A phenylalanine on a helix of the bacterial citrate lyase acyl carrier protein stood out in the site addressed by this nanobody, lying against both framework and CDR side chains. All structures and binding effects described here came from computation rather than measurement.

Target sequence: MEERRITKIAKAGSVESNDILIMMSPGEGSLEVEIESVVYKQFGDSIRKVILDTLAEEGIKDAKVIAKDKGALDFTIRARVKTCIKRGIENEL

Starting nanobody sequence: EVQLVESGGGLVQPGRSLTLSCAASGSSISHNQMGWYRQAPGKQRELVAAIVGEDTVYADSVKGRFTISRDNAKNSIYLQMNSLRPEDTALYYCARYEGVRGAKAYWGQGTQVTVSS

Modelled complex:
Amino acid sequence: MEERRITKIAKAGSVESNDILIMMSPGEGSLEVEIESVVYKQFGDSIRKVILDTLAEEGIKDAKVIAKDKGALDFTIRARVKTCIKRGIENEL
Amino acid sequence: EVQLVESGGGLVQPGRSLTLSCAASGSSISHNQMGWYRQAPGKQRELVAAIVGEDTVYADSVKGRFTISRDNAKNSIYLQMNSLRPEDTALYYCARYEGVRGAKAYWGQGTQVTVSS
């Protein structure tokens, strides 16, 4: 699997109910994942796992990720992380 | 009251295509978390595809073959199923989620897809 690099700041999703806002930026040689969640106590580990699994699946090993979760489902978390990765590696004009 | 009605299932030969529809009533679906699930006999219900706003997610087994879409004007989501295989045989359900971690879910009655020679 080819390693892909986050080269610019990107975000996906929203802070609305049942959504998650993913913000991503170039890392400093490792993955750093920071999570704020209205359900952190019950689901913080699960949310972290979904984010990390999605990053691994997409070949991202170096990034800073901030997640602001308002109760998103696992598939929503996956969708927003994938979109954020796409936006963080795309070239711009 | 939210209601979901699936249609478009049927019996098809391997390699053919079908389009499933899920018509929603009771409220707009424009920003809802919605998805298609399937359940084969004796198996657990599994996610096939999901759409959140304009972002989409697919199960590995259908990636590249199935496409989920939304038409807000018709208050509907769709599942285009190409290159169908016998293992795609299942009852397909449309789902809509509300609440924290999808605490409230609405399900349709399901539409049967059978892929067989």

Residues were numbered sequentially along each chain, not by an antibody scheme. The phenylalanine, target F75, was surrounded by binder Q33, L47, A50, V52 and Y97. CDR2 lay along the same helix, near target R78, R80 and K82, while CDR3 reached the target loops bearing N18, V39 and G71. Each candidate was made from the running best, initially this starting design, and compared with it.

## Candidate 1: G99R + G102E

The G99R + G102E swaps were predicted to compromise affinity for the target severely. Both CDR3 glycines had only grazed the target, G99 at N18 and G71, and G102 at L73. The variant could not be placed reliably, so its contacts were unknown. The loop may have needed glycine's small size or backbone freedom, but neither swap could be blamed individually.

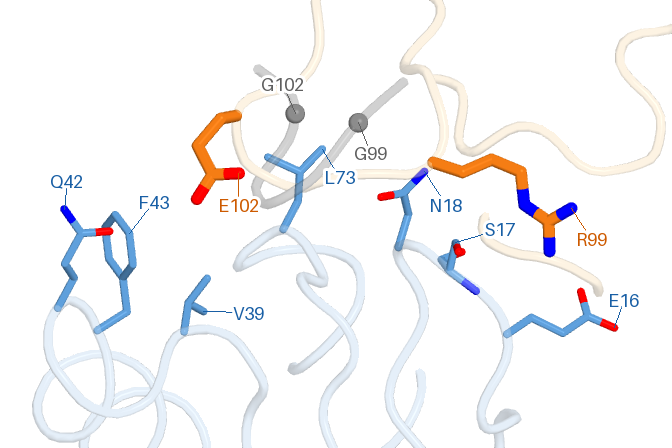
G99R + G102E laid onto the earlier design's pose, with old side chains in gray, new ones in orange, and target residues including N18, F43 and L73 in blue. Only one of the repeated predictions is pictured each time, with dashes for its possible hydrogen bonds; the text goes by what most predictions agree on, which may be fewer bonds.

## Candidate 2: G102P

G102P rendered the binder less potent at binding the target in the prediction. Glycine had brushed target L73, and no dependable arrangement emerged for the proline variant. Proline restricts the backbone, so it plausibly disturbed the CDR3 conformation beside binder R101, which engaged the target closely.

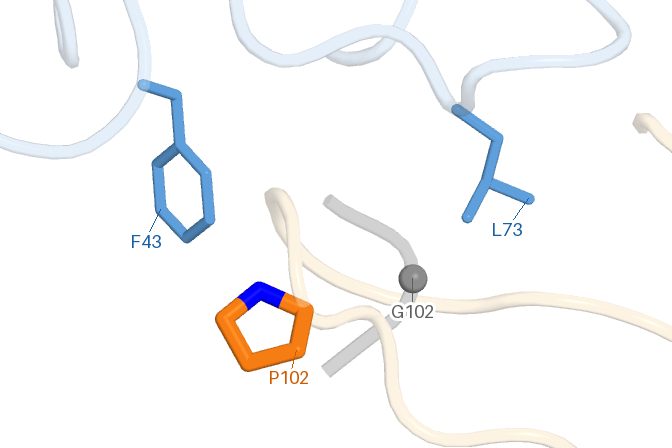
G102P laid onto the earlier design's pose, beside target F43 and L73.

## Candidate 3: Y97H + V100P

Predicted binding by the Y97H + V100P variant resembled that of the running best, and neither swap was kept. In CDR3, histidine rested against target L73 and F75 as tyrosine had. Proline lost the backbone hydrogen bond from V100 to target N18 and only skimmed N18 and G71. That bond may have been dispensable, although the two swaps could have offset each other.

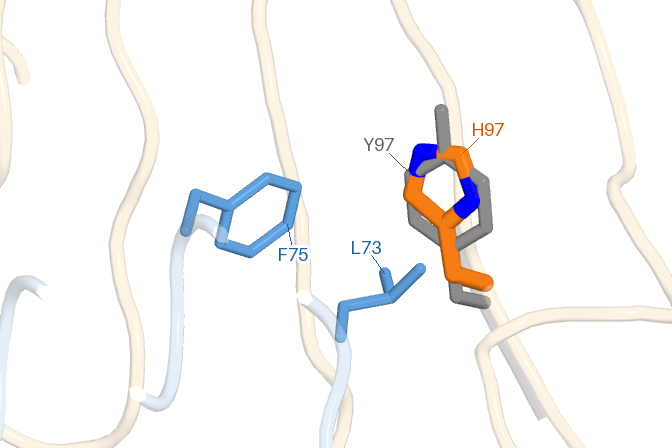
Y97H beside target L73 and F75.

## Candidate 4: V57D

The complex formed by the target and the binder bearing V57D was predicted to be far tighter than with the running best. The CDR2 valine had lain against target R78 and A79. Aspartate stayed against R78 and formed salt bridges with R78 and K82, suggesting that it supplied a negative charge this basic patch had lacked. Elsewhere, binder Q33 moved its hydrogen bond from the backbone of target N18 to that of L73 and settled against that leucine. V57D was carried forward.

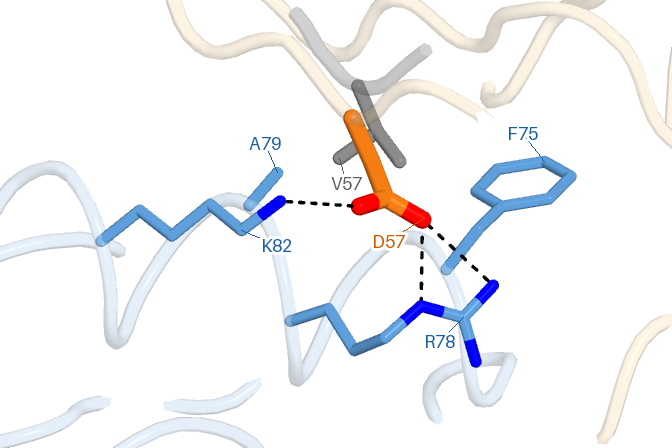
V57D among target F75, R78, A79 and K82.

## Candidate 5: R101S

The swap was R101S, and the binder's computed hold on the target became far looser. This CDR3 arginine had pressed against target V39, F43 and G71, hydrogen-bonded to the backbones of G71 and A72, and formed a salt bridge with D74. The serine variant had no trustworthy bound model. A short, neutral side chain presumably could neither span that surface nor pair with the target's charge.

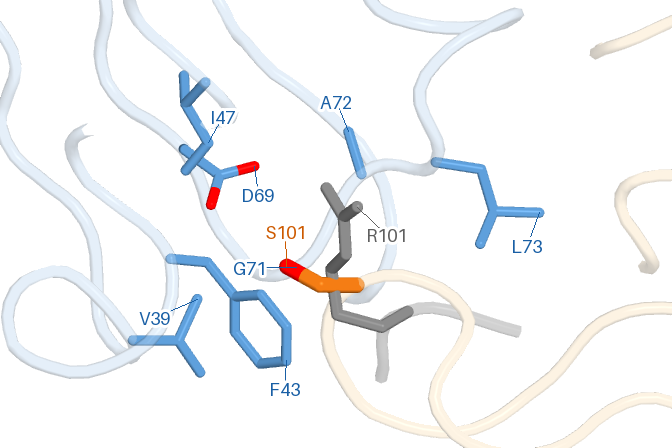
R101S with target residues including V39, F43, G71 and A72.

## Candidate 6: G99T + G102L

The G99T + G102L swaps greatly reduced predicted affinity for the target. The glycines had made only glancing contact around target N18, G71 and L73, and the variant's position on the target was uncertain. These uncharged replacements fared as poorly as the earlier charged pair, which pointed toward bulk or loop geometry as the difficulty.

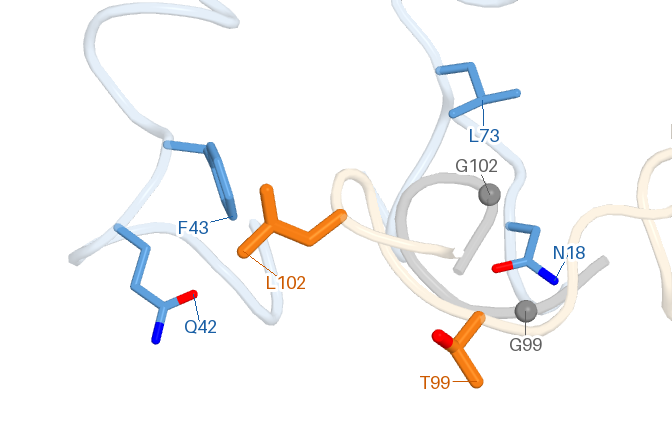
G99T + G102L near target N18, Q42, F43 and L73.

## Candidate 7: V52Y + Y58K

V52Y + Y58K was predicted to render the binder much less potent at binding the target. In CDR2, V52 had nestled against target F75, T76 and R80, whereas Y58 had scarcely reached K82. No reliable complex was obtained. Tyrosine may have been too large for the valine's space, and lysine may have been repelled by the basic helix, but the two effects were not separated.

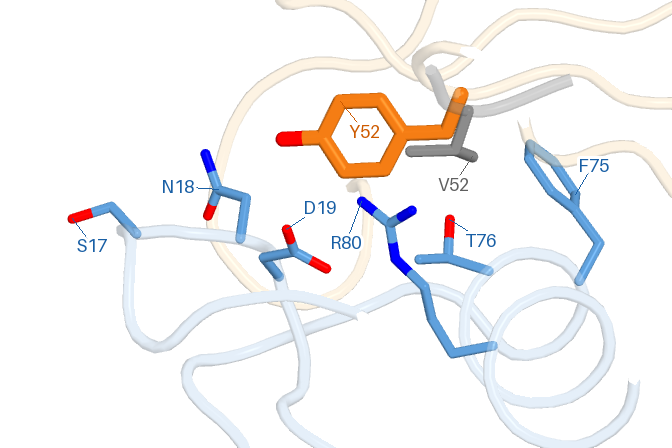
V52Y among target residues including F75, T76 and R80.

## Candidate 8: S30R + Y97H

Modelled binding by the S30R + Y97H variant roughly matched that of the running best, which was retained. Position 30 in CDR1 made no lasting target contact as either serine or arginine. Histidine again preserved the packing against target L73 and F75, consistent with one flat ring standing in for another. Binder D57 gained contact with target A79, while binder R101 lost contact with V39.

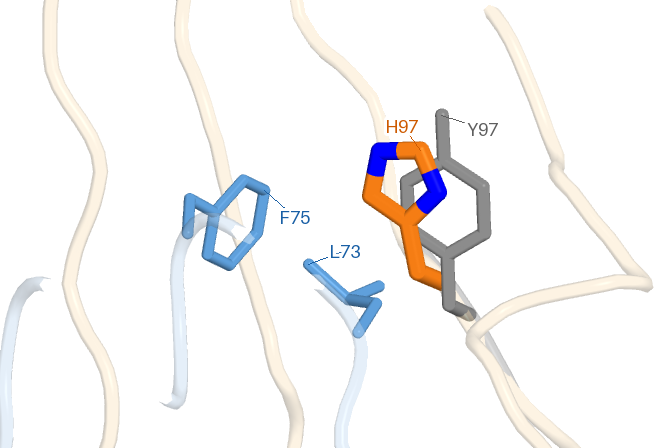
Y97H with target L73 and F75.

## Candidate 9: T56S

The complex with the binder bearing T56S was predicted to be much looser than with the running best. The CDR2 threonine had lightly touched target A79 and K82, and serine kept only the touch on A79. So small a contact change did not explain the loss. Threonine's branched side chain may have helped to position its salt-bridging neighbors, binder D55 and D57.

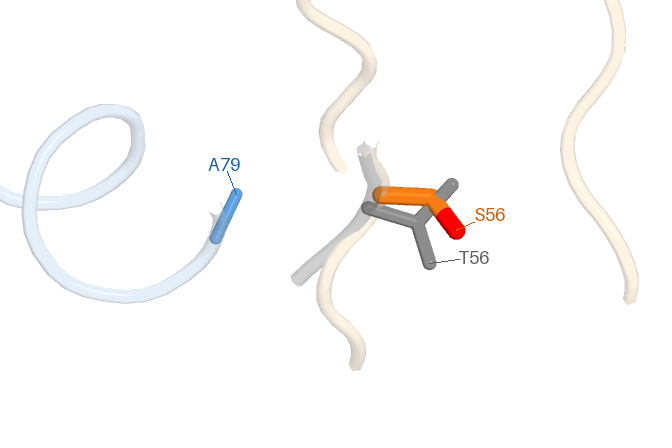
T56S beside target A79.

## Candidate 10: E98D

With E98D, the binder's expected hold on the target loosened sharply. Neither glutamate nor aspartate at this CDR3 position engaged the target consistently, and the only difference elsewhere was added packing of binder D57 against target K82. The contacts therefore offered no explanation. Because the charge was conserved, side-chain length may have mattered within the nanobody itself.

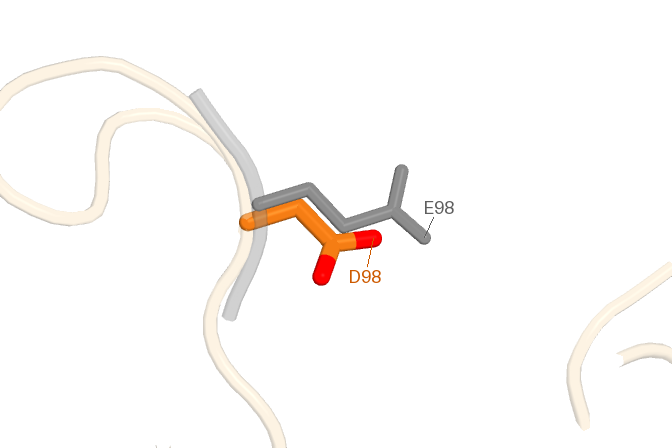
E98D, with no target residue close enough to be drawn.

## Candidate 11: Y97F

The Y97F swap boosted predicted affinity for the target and entered the running best. Phenylalanine lay against target L73 and F75 just as tyrosine had, so no new contact accounted for the gain. Removing the hydroxyl while keeping the ring probably suited these nonpolar partners. That reading also fitted histidine, a polar ring that had brought no gain in either of its pairings.

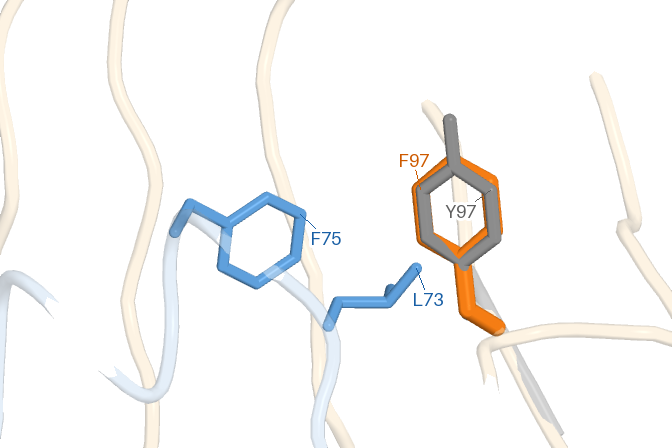
Y97F beside target L73 and F75.

## Candidate 12: D57S

D57S left the binder far less potent at binding the target, according to the prediction. Aspartate had leaned on target F75 and R78 and formed salt bridges with R78 and K82. Serine lost the bridges and made only faint contact with F75, R78 and A79. With both nonpolar valine and polar serine well behind aspartate, negative charge seemed to be what this position contributed.

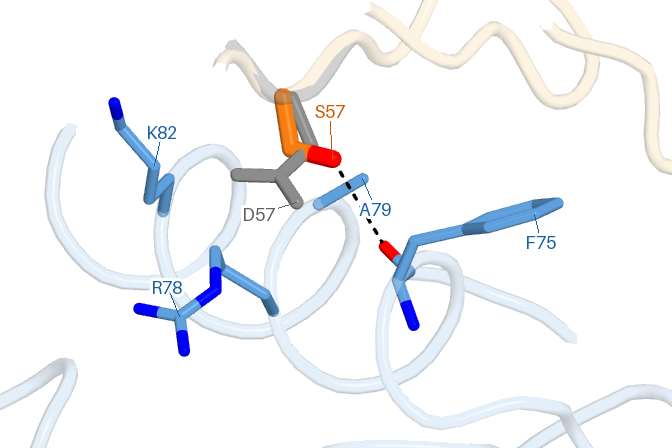
D57S among target F75, R78, A79 and K82.

## Candidate 13: N32S + G53D

Predicted binding by the N32S + G53D variant surpassed that of the running best, and both swaps were kept. Position 32 in CDR1 had no persistent target contact before or after. In CDR2, G53 had also lacked one, but aspartate formed a salt bridge with target R80. It also came near the like-charged target D19, and binder V52 lost its packing against F75. The new bridge plausibly outweighed these costs, although neither swap was tested alone and an indirect effect of N32S remained possible.

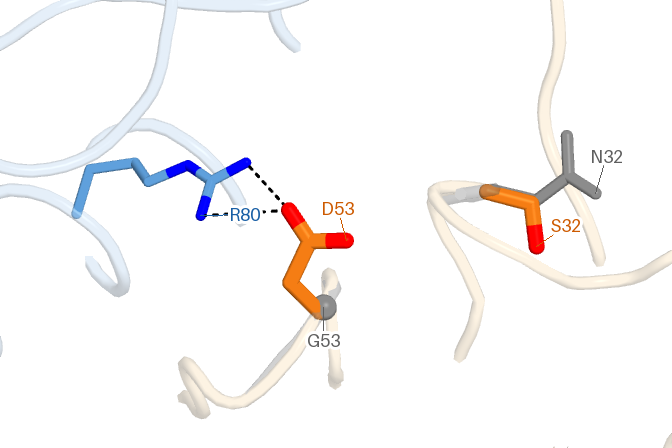
N32S + G53D, shown with target R80.

## Candidate 14: F97L

The modelled complex with the binder bearing F97L was far looser than with the running best. Leucine still met target L73 and F75 and added a backbone hydrogen bond to N18. Binder Q33 left target L73 to hydrogen-bond with N18, binder V52 regained F75, and binder D53 no longer sat near D19. These changes evidently did not compensate. Since phenylalanine, tyrosine and histidine had all been accommodated, a flat aromatic face appeared to matter more than hydrophobicity alone.

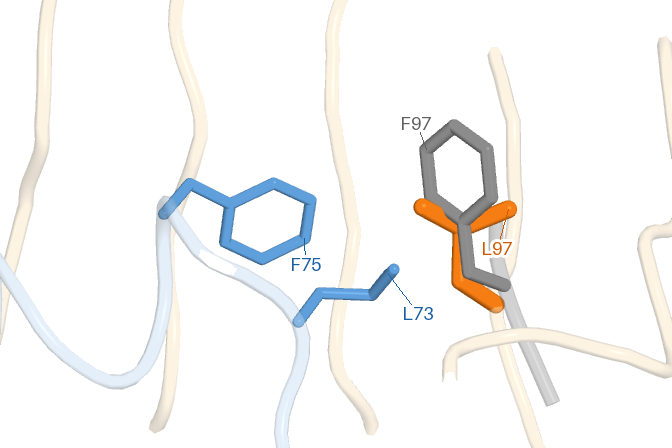
F97L beside target L73 and F75.

## Candidate 15: V100N

The swap was V100N, and its predicted effect was a looser hold on the target. Asparagine retained this CDR3 position's backbone hydrogen bond to target N18 and added packing against V39, so the contacts did not account for the decline. Placing a polar amide against a nonpolar side chain may have cost more in lost hydration than it returned.

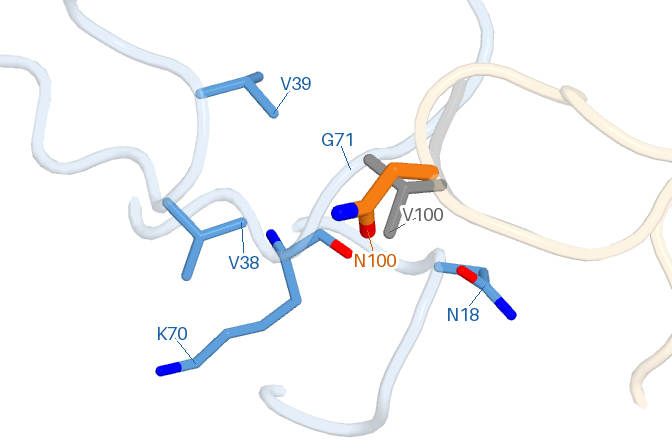
V100N with target residues including N18, V39 and G71.

## Candidate 16: G99Y

The G99Y swap heavily compromised computed affinity for the target. Where glycine had skirted target N18 and G71, tyrosine made a backbone hydrogen bond to N18. Binder Q33 also gained contacts with N18, but binder R101 lost its packing against target V39. A side chain at position 99 may have distorted CDR3, in keeping with both double swaps that removed this glycine.

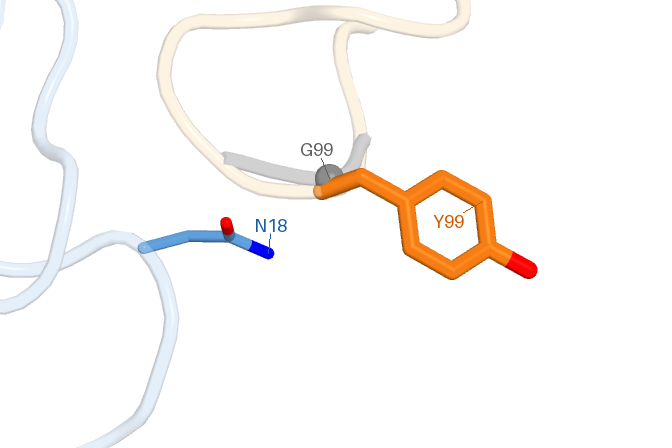
G99Y beside target N18.

## The resulting design and the site's preferences

The best design overall carried N32S + G53D + V57D + Y97F. It was predicted to bind far better than the starting nanobody, and its interface was modelled with confidence.

Final sequence: EVQLVESGGGLVQPGRSLTLSCAASGSSISHSQMGWYRQAPGKQRELVAAIVDEDTDYADSVKGRFTISRDNAKNSIYLQMNSLRPEDTALYYCARFEGVRGAKAYWGQGTQVTVSS

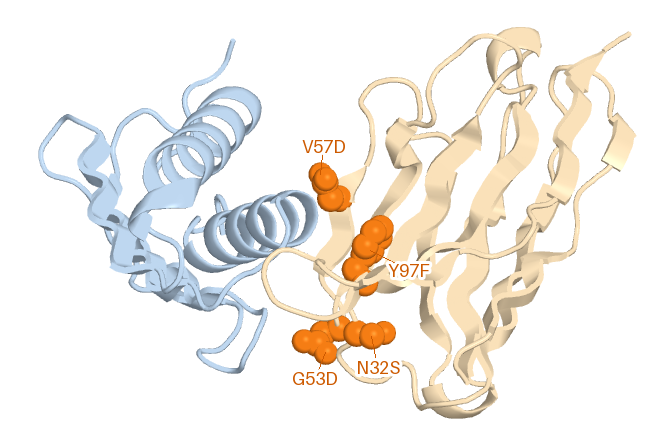
The whole final complex, with the target in pale blue, the binder in pale orange, and side chains that differ from the start as orange spheres.

The predictions favored a binder that met the target's basic helix with an acidic CDR2: D57 against target R78 and K82, and D55 against R80, joined by D53, which was tested only alongside S32. Target F75 was covered by binder Q33, L47 and A50 and by an aromatic residue at position 97, where phenylalanine did best and also contacted target L73. At binder position 101, the predictions favored the long, positively charged arginine that reached target V39, F43 and D74.

They also favored keeping the binder's compact V52, its glycines at 99 and 102, and T56 and E98, where even conservative swaps were costly despite little or no target contact. The changes to avoid were a neutral residue at 57, leucine at 97, a short side chain at 101, asparagine at 100, the V52Y + Y58K pair, and added bulk or rigidity at the CDR3 glycines.